The target is a toxin co-regulated pilus biosynthesis protein Q C-terminal domain-containing protein from Janthinobacterium sp. PC23-8, or possibly one domain of it.

Target sequence: MPVSFNLEEDARFETSLESLHKSQAVKVINTLQQIQQAAFLWDDFARNFKWQALSITGSDTYPGANALYGFQIVIDDIGTQMEVIGYTYNEQVIVCSIARPA

Starting design, a 91-residue minibinder: MSRRLRRRYRRRVARRLERRAGRRYIRPDGTIAEENFDEVARELREILREVAREYGLSLREAYRLVLEAAKEEPKALQGVVRYFGRRGDNF

Computed backbone of the complex, before any changes:
Amino acid sequence: MPVSFNLEEDARFETSLESLHKSQAVKVINTLQQIQQAAFLWDDFARNFKWQALSITGSDTYPGANALYGFQIVIDDIGTQMEVIGYTYNEQVIVCSIARPA
Amino acid sequence: MSRRLRRRYRRRVARRLERRAGRRYIRPDGTIAEENFDEVARELREILREVAREYGLSLREAYRLVLEAAKEEPKALQGVVRYFGRRGDNF
């Protein structure tokens, strides 16, 4: 199954997206669309976007997940990077927040 | 609302989303031009209000129905619904 995103399951995504400037929010949304349309298999997705377990505790900060993962996206032609935080559920990445990389 | 009626409304809303937002503002690759973001958001808010009025739903219920209908749209459109739906739903 190729990688797909779920933007509706976790309500925290809306809050996180709202905190971004409108132009960055559009770029994030467009980037997620492009990644999904590229139909990466999970191994390729993990390699290309550095899908990795996070050090933060999922249950305290992001209830509903045993473990949180992050991946990196480049959202524009000047190389602006964002970290997407989420978890897997029902064969999708449930997106729960967008942040600058640490 | 019954499960059959909800599915019928969802399909009608999806066709409306496709006609008024998808075809107009979604590029072939499924993205939205940055300069059109506000216009797409205005169309989506208008659709939300129409759905609430036409089906006798609260704004919150209409928002949930629009989100469900948008599942068949590109992720860019889904993201715009979530970005501006939350901002417009605070009452």
């Amino acid at each position: 199954m190729p990688v797909s995103f779920n933007l509706e399951e976790d309500a925290r995504f809306e809050t996180s997206l709202e905190s971004l400037h409108k132009s960055q929010a559009v770029k994030v949304i467009n980037t997620l669309q492009q990644i999904q349309q590229a139909a990466f298999l999970w191994d390729d997705f993990a390699r290309n976007f550095k899908w990795q377990a996070l050090s933060i505790t999922g249950s305290d900060t992001y209830p509903g997940a045993n473990a949180l993962y992050g991946f990196q996206i480049v959202i524009d032609d000047i190389g602006t990077q964002m970290e997407v935080i989420g978890y897997t559920y029902n064969e999708q990445v449930i997106v729960c927040s967008i942040a600058r990389p640490a | 609302m019954s499960r059959r009626l909800r599915r019928r409304y969802r399909r009608r809303v999806a066709r409306r989303l496709e006609r008024r937002a998808g075809r107009r503002y979604i590029r072939p690759d499924g993205t939205i031009a940055e300069e059109n973001f506000d216009e797409v958001a205005r169309e989506l808010r208008e659709i939300l209000r129409e759905v609430a009025r036409e089906y006798g739903l609260s704004l919150r219920e209409a928002y949930r129905l629009v989100l469900e209908a948008a599942k068949e749209e590109p992720k860019a459109l889904q993201g715009v619904v979530r970005y501006f739906g939350r901002r417009g739903d605070n009452f």

The site was mostly helical. The target offered hydrophobic side chains (F5, L7, F13, L17, V26, I29, L32) alongside acids (E8, E14, E18), lysines (K22, K27) and amides (N30, Q33, Q34). The starting binder met it with a loop around T31, its second and fourth helices, and a few outlying residues. All structures and outcomes here come from comparing computed models, and none was measured. Each round mutated the best design so far, called the parent.

In round 1, E34S, Y63F and L67I weakened the predicted interaction. The variant had no reliable pose, but in the parent E34 formed a salt bridge with target K27, and Y63 hydrogen-bonded to target E14. Losing the charge or the hydroxyl may have hurt.

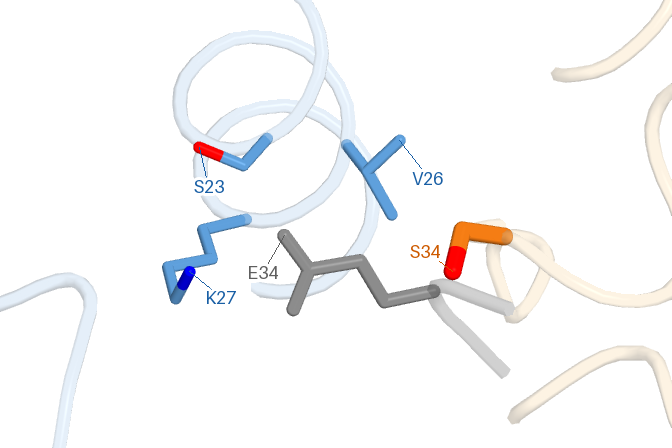
E34S overlaid on the parent's pose, with the old side chain gray, the new one orange, and target S23, V26 and K27 blue. The close-ups each come from a single predicted structure, whose polar contacts are dashed; the description keeps to bonds found in a majority of the models.

Round 2 combined P28G, D29Y and R86E, which were unfavorable for predicted binding and left the pose uncertain. Binder R86 had lain against target E14 and E18, pairing with E14. A glutamate would probably repel both, though the other mutations could also have reshaped their loop.

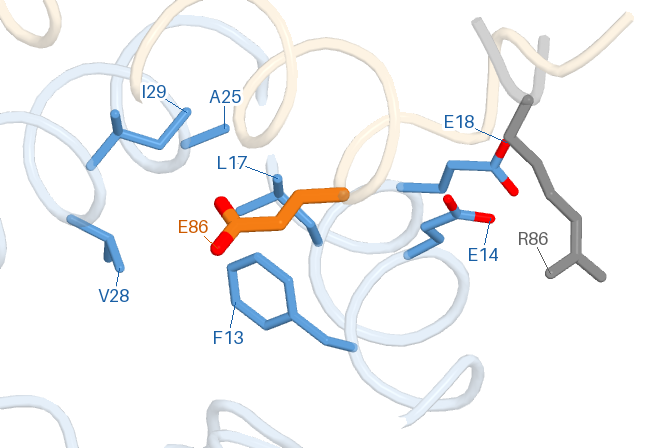
R86E on the parent's pose, near target E14, L17 and E18.

Round 3's variant, K75L, V80M and R87K, gave a large gain in predicted affinity and became the parent. In the fourth helix, L75 gave up lysine's hydrogen bond to the target F5 backbone and nestled among target F5, L7, L32 and Q33, a largely hydrophobic setting that plausibly suits leucine. M80 still only grazed target I29, and K87 kept a hydrogen bond to the target E18 backbone. Binder A76 and Y83 also gained hydrogen bonds, so no single mutation can take the credit.

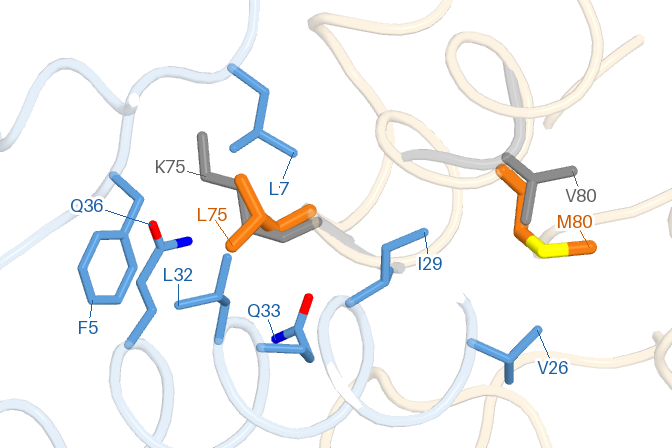
K75L and V80M with target F5, L7, I29, L32 and Q33.

In round 4, Y63V, L75Y and Y83G badly undermined the modelled interaction, and no dependable pose emerged. Y63V removed the group that bonded to target E14, Y83G removed a ring resting on target L17, K22 and A25, and tyrosine may have been too bulky at 75.

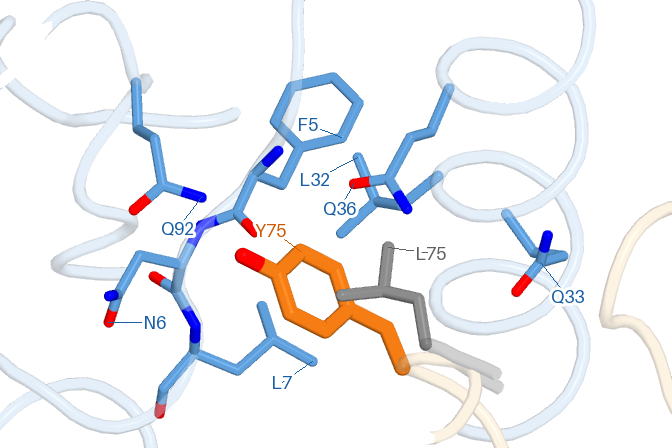
L75Y on the parent's pose, among target F5, L7, L32 and Q33.

Round 5 tested Y83E alone, and the prediction was strongly unfavorable. Besides its packing, this fourth-helix tyrosine had hydrogen-bonded to the backbone of target L20 and K22. The variant could not be placed reliably, but a charge is probably a poor substitute for a ring beside target L17 and A25.

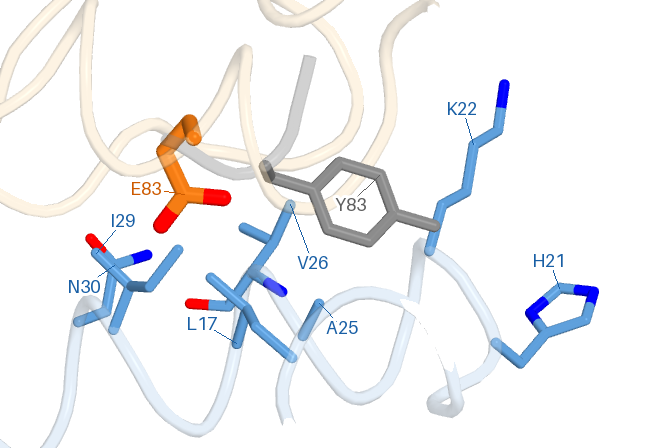
Y83E on the parent's pose, beside target L17, K22 and A25.

Round 6's E34D, M80I and R86E led to a large loss of predicted affinity, with no trustworthy pose. Shortening E34 may have strained its salt bridge to target K27, while R86E again put an acid beside target E14 and E18. Neither effect was isolated.

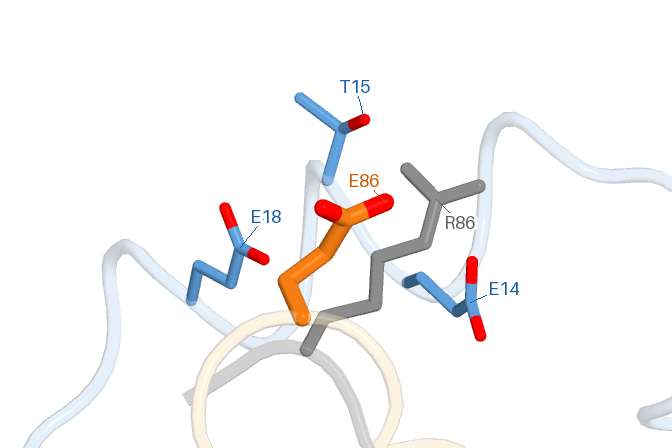
R86E with target E14, T15 and E18.

With L75S in round 7, the predicted interaction became far weaker. The pose was unresolved, but small, polar serine would be unlikely to fill leucine's place among target F5, L7 and L32. This single mutation suggested that the packing there mattered.

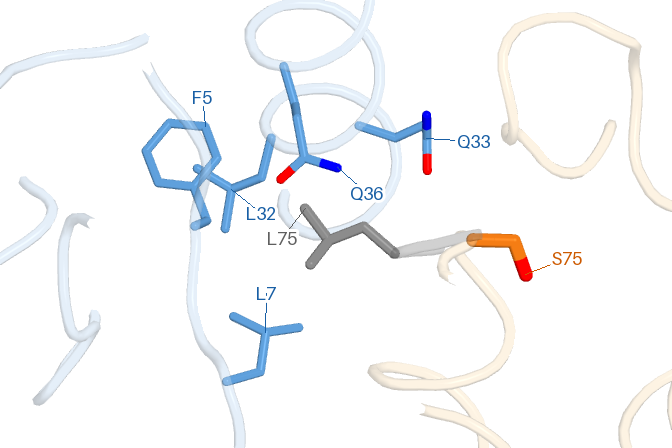
L75S on the parent's pose, facing target F5, L7 and L32.

Round 8 brought L75N, A76I and R82F, a very unfavorable set for predicted binding, and produced no convincing pose. Asparagine made position 75 polar again. Phenylalanine could reproduce neither R82's salt bridge to target E14 nor its hydrogen bonds to the backbone of target L7 and E8.

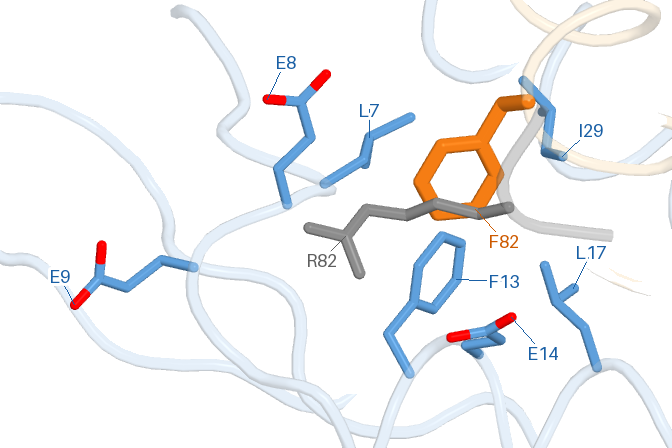
R82F with target L7, E8, F13 and E14.

Round 9's variant, G79I, gained predicted affinity and became the parent. Glycine in the fourth helix had hardly reached the target, whereas isoleucine pressed against target L7 and I29. Filling that hydrophobic gap apparently outweighed losing the bonds from binder E34 to target K27 and from binder Y63 to target E14.

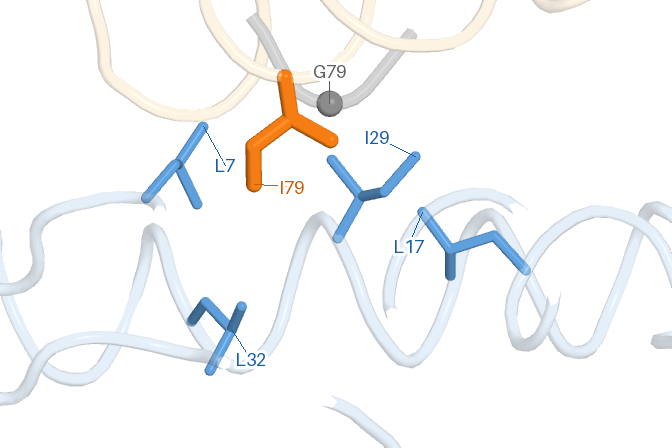
G79I among target L7, L17, I29 and L32.

In round 10, I32H, A76G and R82L sharply weakened the computed interaction, leaving its geometry in doubt. Binder I32 and A76 had used their backbones to bond to target N30 and Q33, and R82 now rested on target L7. Glycine may have loosened the fourth helix, but the contacts singled out no cause.

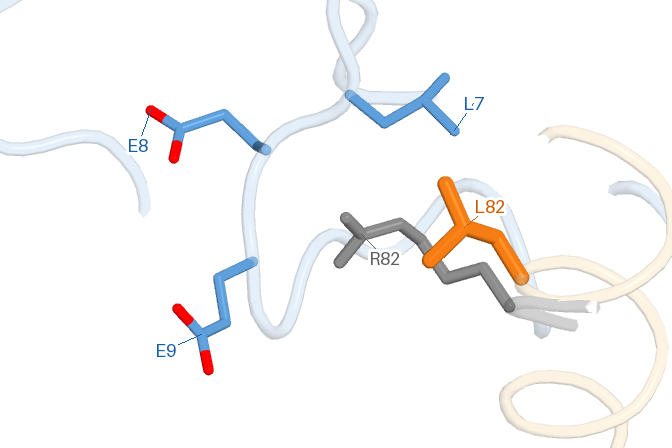
R82L on the parent's pose, near target L7, E8 and E9.

Round 11 combined A76I, I79V and F84Y, which were favorable for predicted binding and were all carried forward. I76 traded alanine's contacts with target Q33 for hydrophobic contact with target I29. The smaller V79 still reached target L7 and I29, while Y84 lost phenylalanine's contact with target L17. Binder E34 also regained its salt bridge to target K27 and bonded to target S23. The helix may have fitted better overall, though the mutations were not separated.

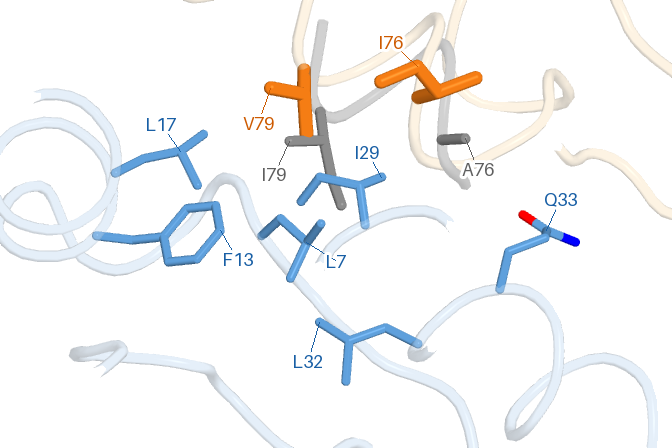
I79V and A76I with target L7, L17, I29 and Q33.

Round 12's variant, I76W, suffered a large drop in predicted affinity. Tryptophan reached target V26 as well as I29, but binder V79 lost target L7, and binder E34 lost its bonds to target S23 and K27. The big ring probably made its extra contact at the expense of the surrounding fit.

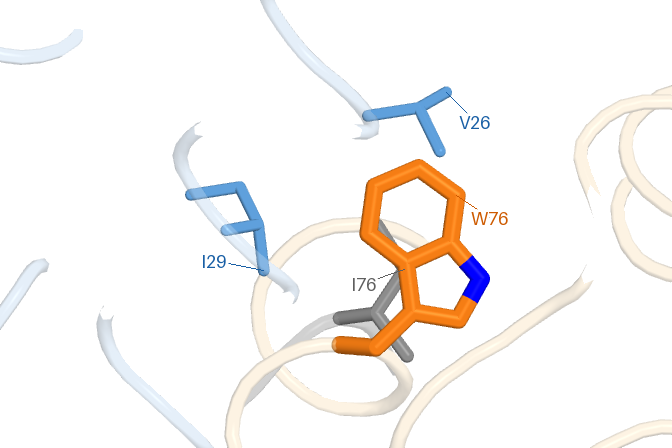
I76W beside target V26 and I29.

In round 13, I32T, I76W and R82N severely undermined the predicted interaction, with no reliable pose to inspect. Tryptophan had already been costly alone, and shortening R82 may also have broken its hydrogen bond to the target E8 backbone.

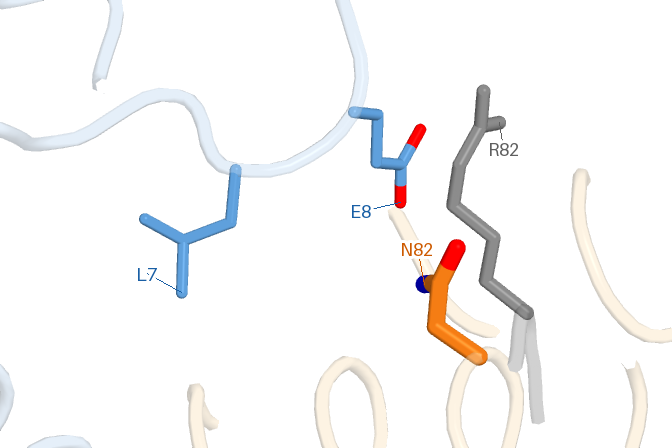
R82N on the parent's pose, next to target L7 and E8.

Round 14 tried T31Q, P74H and V79L, with a strongly unfavorable prediction and an uncertain pose. In the parent's loops, T31 had sat against target N30, Q33 and Q34, and P74 had brushed Q33. Larger residues there, or leucine against target L7 and I29, could have disturbed the fit.

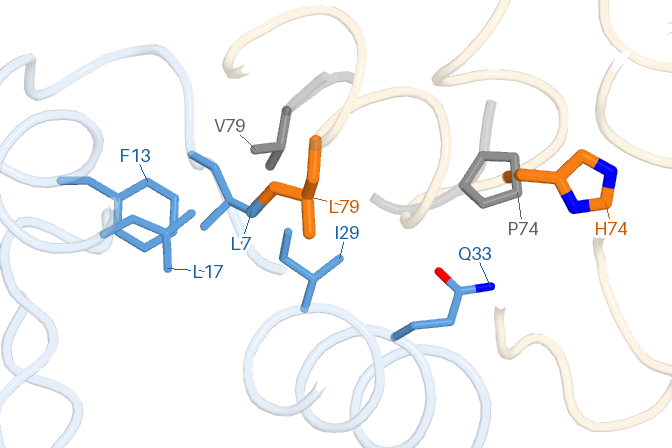
V79L and P74H with target L7, L17, I29 and Q33.

Round 15's variant, Q78A, lost predicted affinity. Both residues only skimmed target E8 from the fourth helix. Binder E34 lost its hydrogen bond to target S23, but binder K71 and Y83 gained contacts, so the interface offered no clear explanation.

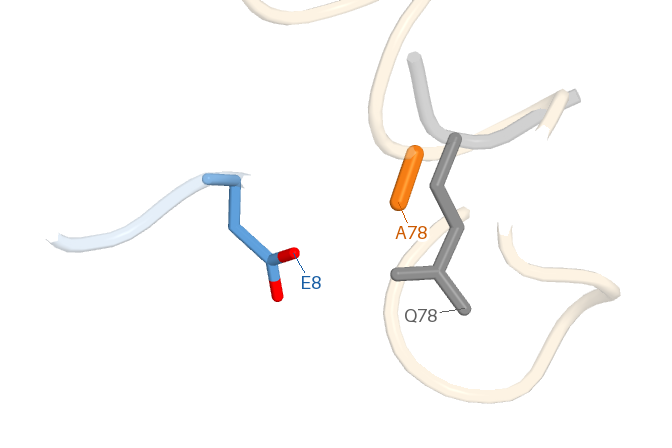
Q78A beside target E8.

With V79L alone in round 16, the modelled interaction weakened. Leucine kept target I29 but touched L17 instead of L7. Binder Y83 lost its own contact with target L17, and binder E34 lost its salt bridge. Since valine and isoleucine had both reached target L7, branching close to the backbone may suit this spot.

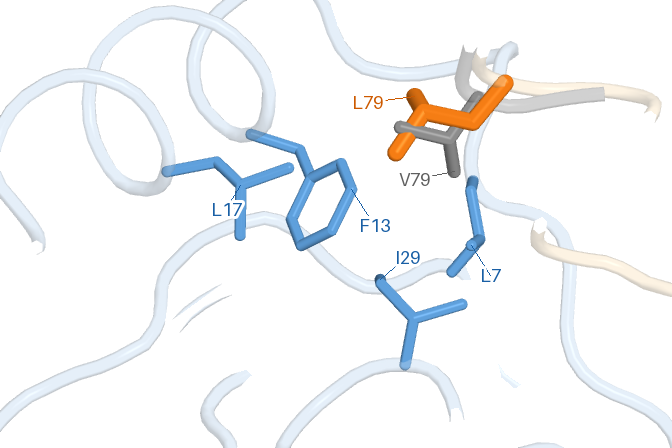
V79L among target L7, F13, L17 and I29.

Round 17's D29L, P74Y and V79I were highly unfavorable for predicted binding and gave no settled pose. The D29 backbone had bonded to target Q33, with P74 close by. Isoleucine had been accommodated at 79 earlier, which casts suspicion on the loop mutations, although that was before I76 arrived.

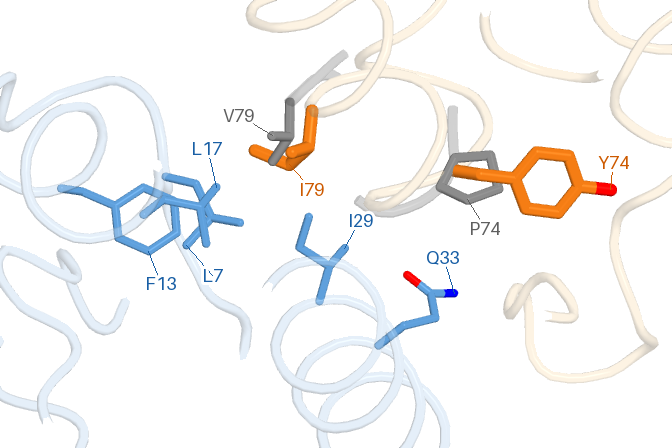
V79I and P74Y with target L7, L17, I29 and Q33.

Round 18's variant, F37I, L75K and K87Q, showed a steep fall in predicted affinity, and the binder shifted. K75 left target F5, L7 and L32 and formed salt bridges with target E8 and E14. I37 kept target V26 but swapped K22 for K27, and Q87 made no lasting contact. The new charge pairs apparently could not make up for the lost packing and hydrogen bonds.

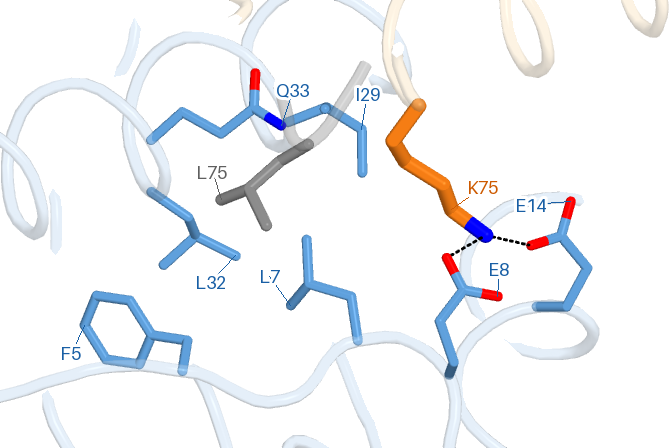
L75K with target F5, L7, E8, E14 and L32.

In round 19, I32V, V79I and R82F weakened the predicted interaction. V32 preserved the backbone bond to target N30, but I79 touched target L7 without I29. F82 lay against target E8 without arginine's hydrogen bond. Either loss could have contributed.

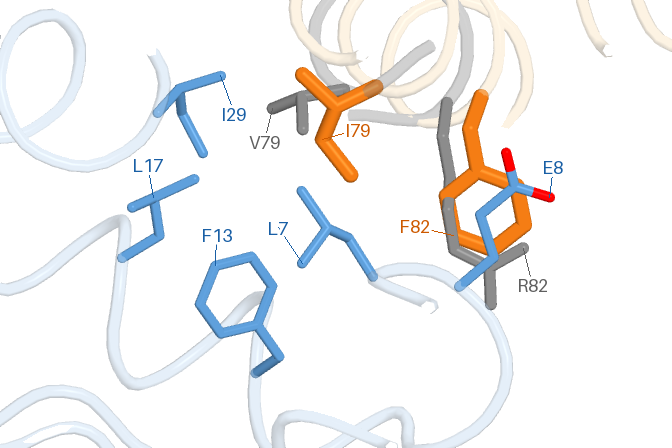
V79I and R82F with target L7, E8 and I29.

The best design overall came from round 11. It carried K75L, A76I, G79V, V80M, F84Y and R87K, had a confidently modelled interface, and was predicted to bind far better than the start.

Final sequence: MSRRLRRRYRRRVARRLERRAGRRYIRPDGTIAEENFDEVARELREILREVAREYGLSLREAYRLVLEAAKEEPLILQVMVRYYGRKGDNF

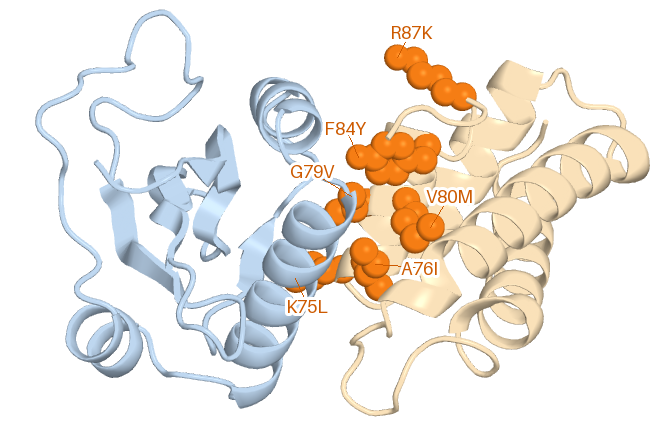
The final complex, with the target pale blue, the binder pale orange, and side chains that differ from the start as orange spheres.

Against this target, the predictions favor a fourth helix that lays well-sized hydrophobic side chains on target F5, L7, I29 and L32. That means leucine at binder position 75, isoleucine rather than tryptophan at 76, and a beta-branched residue at 79, with valine in the best combination. They also favor keeping binder Y83, which ended up against target F13, E14 and L17 while bonding to the target L7 backbone.

Around that core, the favored design kept binder R82 bonded to the target E8 backbone, binder E34 and D38 paired with target K27 and K22, and binder F37 against target K22 and V26. Its loop residues D29, T31 and I32 met target N30, Q33 and Q34. Support for these is less direct, since none was mutated alone.

The predictions argue against small polar or charged residues at 75, great bulk at 76, alanine at 78, glycine or leucine at 79, and an acid at 83. More tentatively, they also disfavor an acid at 86, where the binder approaches the target's own glutamates.